Side-chain swaps in a minibinder against a Novosphingobium STAS domain-containing protein

The starting design is an 89-residue helical minibinder that lays its second and third helices against the helices of its target, a STAS domain-containing protein from Novosphingobium.

Target sequence, possibly one domain of the protein: MTDDAHIAAHLTTVADVLHELASEIEELGTTLCMDPAIIAHHVGTLQSIDLIAQKQRWLATLLKADCPLSAVNTIGVEALKARFASPNAH

Starting binder: SIALKQKINQLLDKQMTLLDQLEERSKRGSPKSTKAIKEKVAKVKKKVNELAGLVDGANDPAAKIVIAASELGVQVLEKLRNIVIDATN

The predicted pose of the binder on its target:
């Protein structure tokens, strides 16, 4: 395997683990939501967890993207993060 | 760089601490909820450990993305920990 192929394979593995971690954290949140008392008092917080998990999965997808997306985003990672955290990030 | 990888490790350690706090507080609730939460916490911890094992191989652009994703993971786990605290008070 070439050095470039090893780097790409490693980044794919990192991206897969990030994607899975985001999903497992969201599933932990879903498990907490099985208690109706938790749901009744924390709906807004639980909704924000779903949005944050979507952002985590999007970042994992960026990691799998070929070199051009990675290069574009080297200076923009904080901007992407701020964009996803904004109420108008729809 | 070493600084970016140290930041990732700090964030992942914080996630592990938050998971421990969440699980410990959940024990004040029902036995059924505690068992389900313990099982899910174990799955999340497994993925955090898998990611921690991959840190050394990340180049700087990848490390910055992992940092951003890990900061979001800390935010979610803080919210979940606080929900459990409120529900078990």
């Amino acid at each position: 395997m070439t050095d470039d192929a090893h780097i790409a394979a490693h980044l794919t593995t990192v991206a897969d683990v990030l994607h899975e971690l985001a999903s497992e954290i969201e599933e932990l949140g879903t498990t907490l939501c099985m208690d109706p008392a938790i749901i009744a008092h924390h709906v807004g917080t639980l909704q924000s967890i779903d949005l944050i998990a979507q952002k985590q999965r999007w970042l994992a997808t960026l990691l799998k993207a070929d070199c051009p997306l990675s290069a574009v985003n080297t200076i923009g990672v904080e901007a992407l993060k701020a964009r996803f955290a904004s109420p108008n990030a729809h | 760089s070493i600084a970016l990888k140290q930041k990732i490790n700090q964030l992942l350690d914080k996630q592990m601490t938050l998971l421990d706090q969440l699980e410990e507080r959940s024990k004040r609730g029902s036995p059924k909820s505690t068992k389900a939460i313990k099982e899910k916490v174990a799955k999340v911890k497994k993925k955090v450990n898998e990611l921690a094992g991959l840190v050394d191989g990340a180049n700087d652009p990848a490390a910055k993305i992992v940092i951003a994703a890990s900061e979001l993971g800390v935010q979610v786990l803080e919210k979940l920990r606080n929900i459990v605290i409120d529900a078990t008070n």

Binder helix 2 follows the target from H10 to L32, with salt bridges to target E20 and E27. Helix 3 meets part of that stretch and the largely nonpolar surface from target I38 to L63, while helix 1 reaches in with binder L22. Every structure and binding effect here is a computational prediction, and none is measured. Each mutant is made from the running best, initially the starting design, and compared with it.

1. Binder L80, on helix 3, lies against target L28, G29, L32 and I49. What does L80→I do? Result: The swap is predicted to be helpful and enters the running best. I80 keeps only target L28 and G29, while binder I83 picks up target L32. Branching nearer the backbone may let these neighbours share the nonpolar surface better.

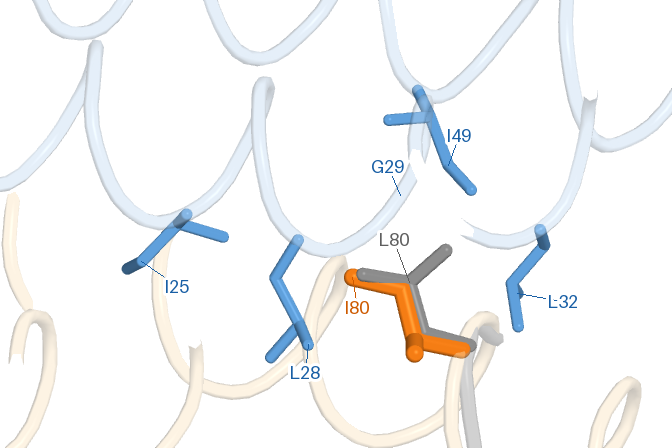
L80→I beside target L28, G29, L32 and I49, with the old side chain gray, the new one orange and target residues blue. Here and below, any dashes link polar atoms that lie close in one sampled model; a bond that most other predictions lack is treated as absent in the text.

2. On helix 2, binder K47 forms a salt bridge with target E20. On helix 3, A68 grazes target L59, G73 grazes target I25 and Q56, and A87 meets target I38. How do K47→E, A68→E, G73→N and A87→R fare together? Result: This mutant is predicted to be harmful and is dropped. E68 leans on target L59, and N73 and R87 hydrogen-bond to target Q56 and the target L32 backbone, respectively. However, E47 now faces the like charge of target E20, a plausible cost that is not isolated here.

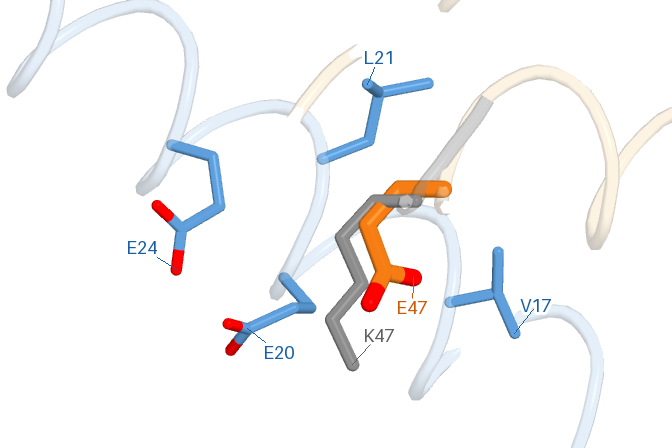
K47→E beside target E20, L21 and E24.

3. Binder G73 only brushes target I25 and Q56. What follows from G73→S? Result: The swap is predicted to be harmless, with no clear gain, so G73 stays. Serine hydrogen-bonds to target Q56, but binder A69 loses target L59, and the two effects may cancel.

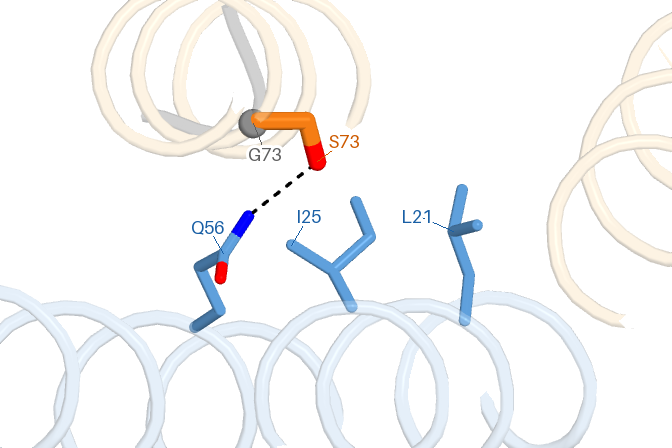
G73→S beside target L21, I25 and Q56.

4. Binder E50, on helix 2, sits near target E20. On helix 3, A62 skims target L11 and L63, K79 meets target T45, I49 and I52, and I83 meets target L32, H42, T45 and L46. What of E50→M, A62→V, K79→R and I83→V? Result: The combination is predicted to be harmful and is set aside. M50 trades a charge repulsion for contact with target V17, V62 reaches target L11, and R79 hydrogen-bonds to target S48. Yet R79 loses target I49 and V83 loses target L46, so poorer nonpolar packing may outweigh the gains.

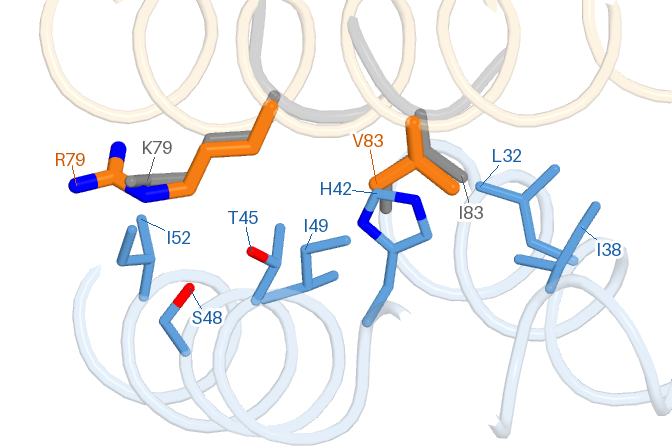
I83→V and K79→R among target L32, H42, T45, S48 and I49.

5. Binder V76, in the middle of helix 3, contacts target I25, I49 and I52. How does V76→A compare? Result: Alanine is predicted to be helpful and is carried forward. It retains only target I52, while binder I80 regains target I49. A smaller side chain probably lets the helix settle more comfortably.

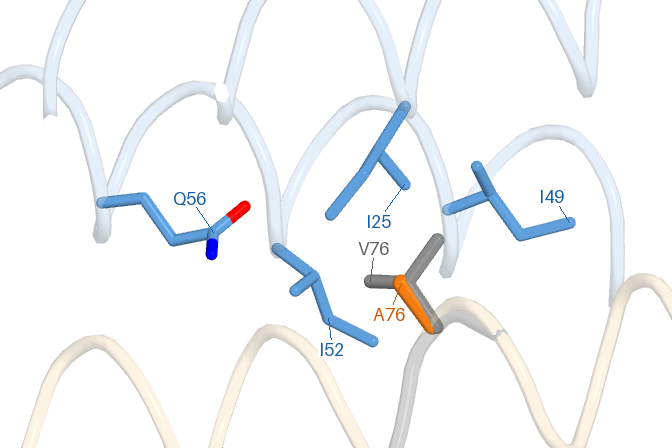
V76→A beside target I25, I49 and I52.

6. On helix 2, binder A36 grazes target T31 and M34, K47 pairs with target E20, and L51 skims target V14, V17, L18 and L21. Binder A76 meets target I52. What happens with A36→T, K47→R, L51→K and A76→T? Result: The mutant is predicted to be strongly harmful, and the running best stands. T36 stays marginal, R47 moves its salt bridge to target E24, K51 lies on target V17 and L18, and T76 meets target I25 and I49. A charge on a nonpolar patch and renewed bulk at binder position 76 are both suspects.

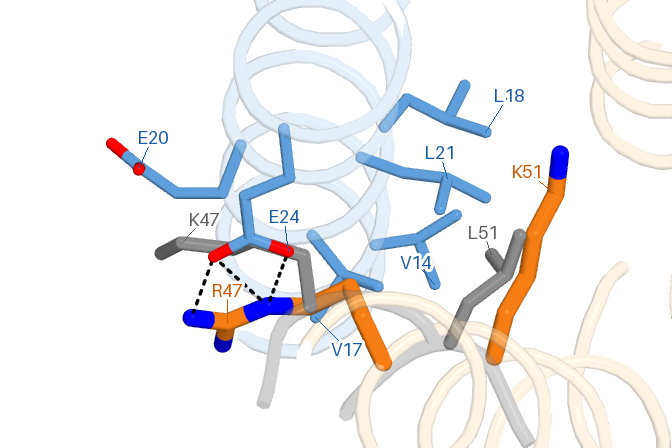
K47→R and L51→K beside target V17, L18, E20 and E24.

7. Along helix 3, binder A62 brushes target L11 and L63, L72 rests on target I52, K55 and Q56, G73 skims target I25 and Q56, and L77 meets target I25. How do A62→V, L72→Y, G73→D and L77→M perform? Result: Together they are predicted to be very harmful, and none is kept. V62 reaches target V14, Y72 adds target F84, and M77 keeps target I25. D73 hydrogen-bonds to target Q56 but presses a charge against target L21 and I25. Stripping water from that carboxylate may be costly, though the other swaps could contribute.

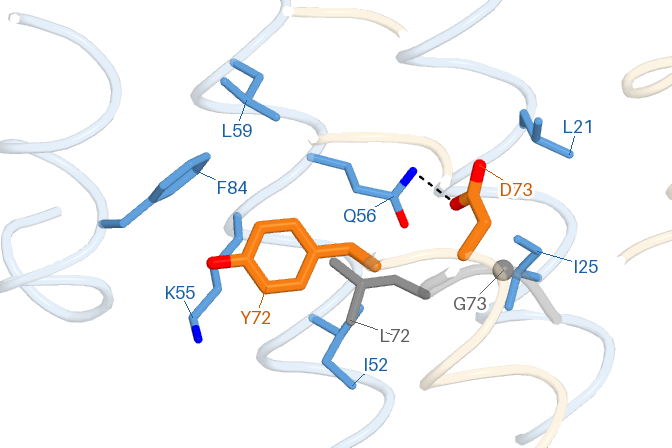
L72→Y and G73→D among target L21, I25, Q56 and F84.

8. Binder L22 touches target L28, and V44, on helix 2, touches target E24, I25 and L28. On helix 3, I65 meets target L59, L62 and L63, and D86 meets target H42. What do L22→F, V44→F, I65→V and D86→N do? Result: The set is predicted to be harmless but no better, and is not adopted. F22 and N86 keep the old partners, F44 adds target L21, and V65 loses target L62. Binder V41 and V48 lose their contacts, so the ring at 44 may simply take over its neighbours' work.

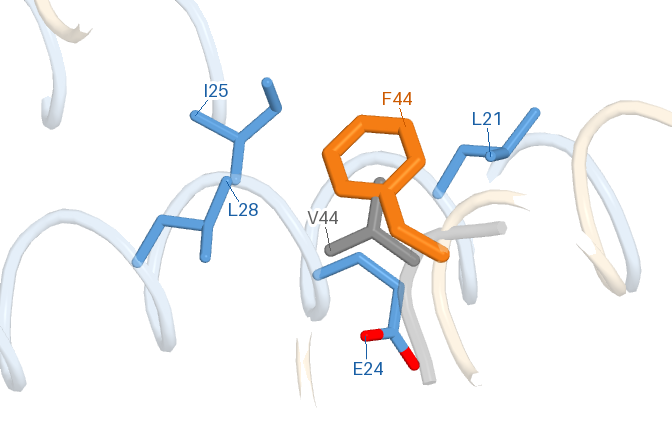
V44→F beside target L21, E24, I25 and L28.

9. Binder L54, late in helix 2, covers target H10, T13, V14 and V17, with a backbone hydrogen bond to that histidine. What is the effect of L54→K? Result: Lysine is predicted to be harmless, leaving the running best unchanged. The backbone bond survives, but packing shrinks to target T13, which suggests that the leucine's nonpolar contacts matter little.

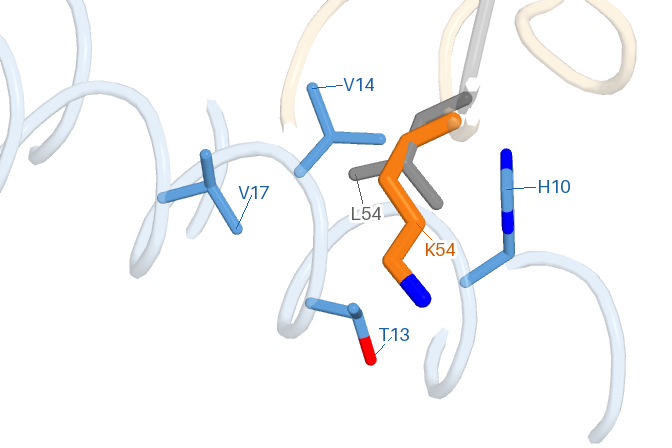
L54→K beside target H10, T13, V14 and V17.

10. Binder L22 reaches from helix 1 to target L28. How does L22→I fare? Result: The swap is predicted to be harmless, without benefit, and L22 stays. Isoleucine only grazes target L28, so snug contact here seems dispensable.

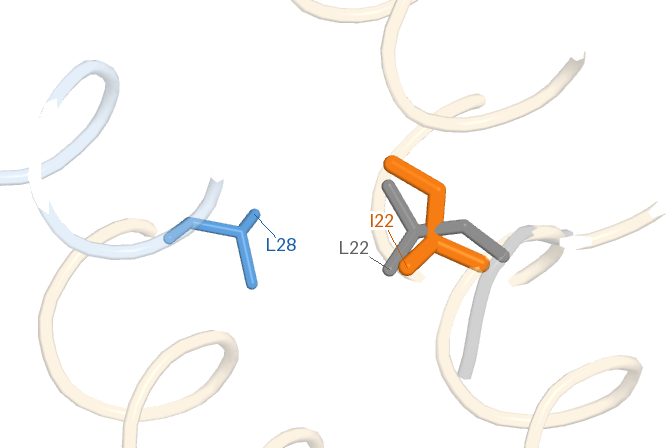
L22→I beside target L28.

11. Binder A58, in the loop between helices 2 and 3, lightly touches target H10. What does A58→S change? Result: Serine is predicted to be harmless but brings no advantage, so it is not kept. It makes backbone and side-chain hydrogen bonds to target H10, which perhaps only replace bonds to water.

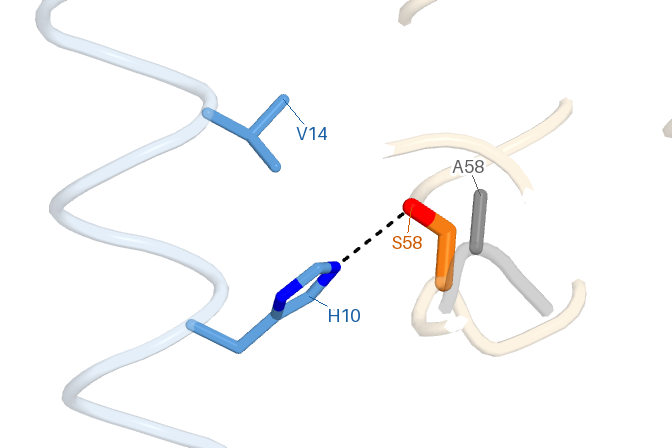
A58→S beside target H10 and V14.

12. Binder L54 still spans target H10, T13, V14 and V17. What about L54→H? Result: This mutant is predicted to be harmless and about level with the running best, which stands. Histidine loses target V17 and the backbone bond to target H10. Taken with the lysine mutant, this points to a tolerant position.

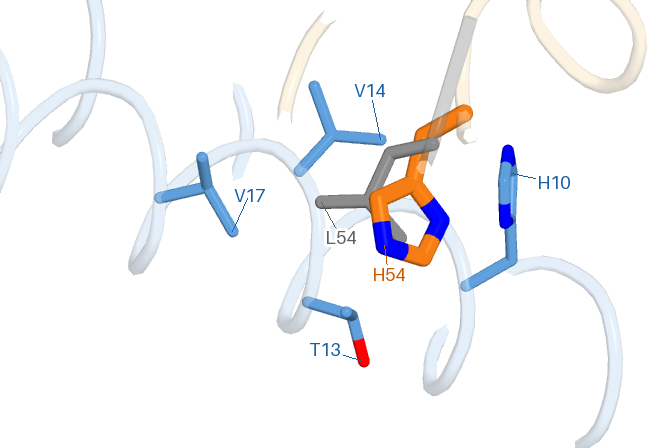
L54→H beside target H10, T13, V14 and V17.

13. Binder A68 makes glancing contact with target L59. What does A68→E do alone? Result: It is predicted to be harmless, with nothing gained, and A68 remains. Glutamate also just skims target L59, probably leaving its charge in water. By itself, this swap is unlikely to explain mutant 2.

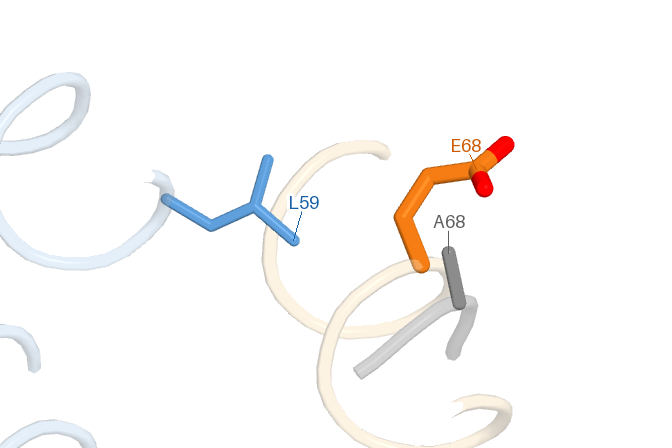
A68→E beside target L59.

14. Binder L22 rests against target L28. What happens with L22→R? Result: Arginine is predicted to be strongly harmful and is discarded. It finds no lasting partner on the target. Binder K40 also loses its salt bridge to target E27, and binder V44 loses target L28. Since isoleucine, and phenylalanine in combination, are tolerated, the likely trouble is a charge that unsettles a nonpolar cluster.

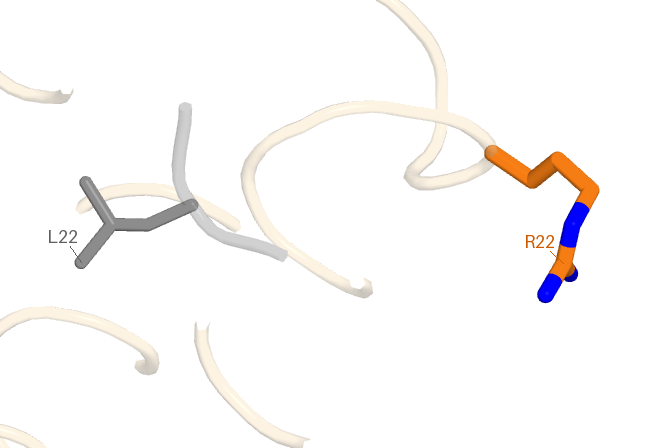
L22→R, with the old binder laid onto the new pose and no target residue near enough to draw.

15. Binder G29, in a loop, and S33, on helix 2, have no stable target partners. Binder A58 brushes target H10, and A87 meets target I38. How do G29→M, S33→M, A58→L and A87→E fare? Result: The mutant is predicted to be helpful and becomes the running best. M29 grazes target I38, M33 covers target T31 and L32, and L58 meets target V14. E87 keeps target I38 and hydrogen-bonds to target H41 and H42. Extending both ends of the interface probably helps, but no single swap can take the credit.

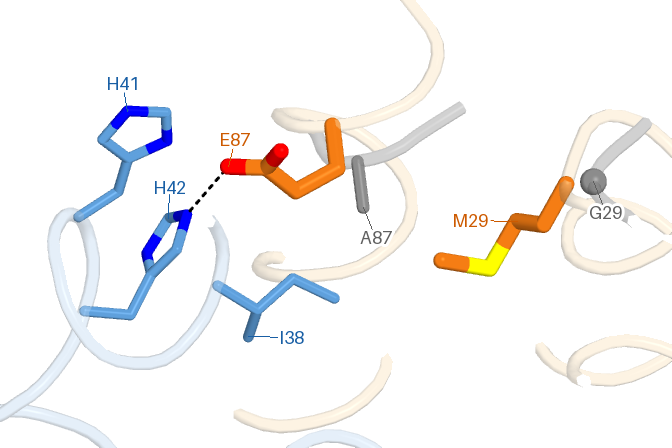
A87→E and G29→M beside target I38, H41 and H42.

16. Binder D86, near the end of helix 3, leans on target H42. What follows from D86→S? Result: The swap is predicted to be harmless and is not carried forward. Serine scarcely reaches target H42, so that contact appears to contribute little.

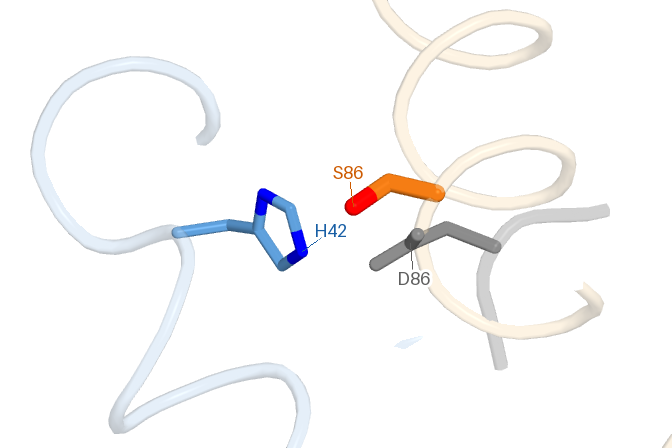
D86→S beside target H42.

17. Binder I83 sits among target L32, H42, T45 and L46. How does I83→Y compare? Result: Tyrosine is predicted to be very harmful, so I83 stays. The ring gains target I38 but loses target T45 and L46, and binder K79 loses target T45 and I49. It is probably too large for the space that isoleucine fills.

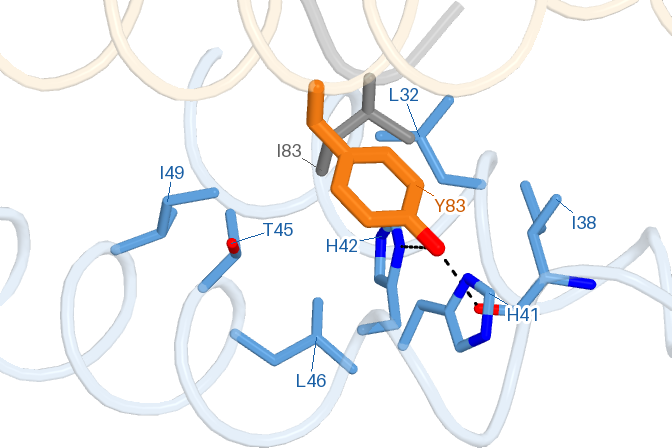
I83→Y among target L32, I38, H42, T45 and L46.

18. Binder L22 and K40 touch target L28, and K40, on helix 2, also pairs with target E27. Binder G73 skims target I25 and Q56, and D86 meets target H42. What do L22→I, K40→R, G73→A and D86→A do together? Result: They are predicted to be harmless but no improvement, and the running best is unchanged. R40 shifts the salt bridge to target E24, while I22, A73 and A86 make only light contact. One ion pair may simply stand in for another.

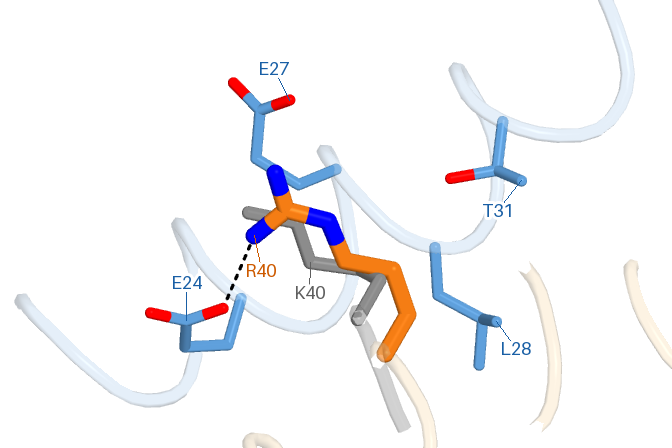
K40→R beside target E24, E27 and L28.

The best design overall is mutant 15, which carries L80→I, V76→A, G29→M, S33→M, A58→L and A87→E. It is predicted to be far better than the start, and its interface is modelled with confidence.

Final binder: SIALKQKINQLLDKQMTLLDQLEERSKRMSPKMTKAIKEKVAKVKKKVNELAGLVDGLNDPAAKIVIAASELGVQALEKIRNIVIDETN

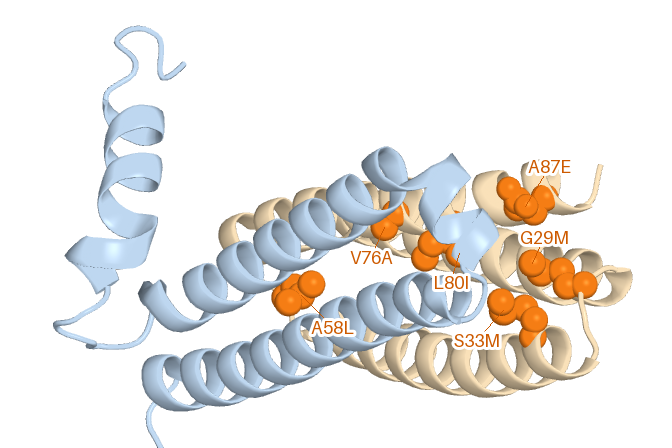
The final complex, with the target pale blue, the binder pale orange and side chains that differ from the start as orange spheres.

Against this target, the predictions favor a nonpolar face with carefully sized side chains. Binder L22, V41, V44 and I80 gather around target L28, while binder I65, A69, L72, A76, K79 and I83 follow the target surface from L63 back to H42. The clearest preferences, from single swaps in the binder, are alanine over valine at 76, isoleucine at 80 and 83, and a nonpolar residue at 22.

Around that core, the favored design keeps binder K40 and K47 opposite target E27 and E20. As a group, methionines at binder positions 29 and 33, leucine at 58 and glutamate at 87 are also favored. Binder positions 54, 68 and 86 appear tolerant, and an added hydrogen bond alone brings no predicted gain at 58 or 73.

The predictions argue most directly against arginine at binder position 22 and tyrosine at 83. With less certainty, because the swaps come in groups, they also disfavor an acid at 47, lysine at 51, and asparagine or aspartate at 73, where small residues are accepted.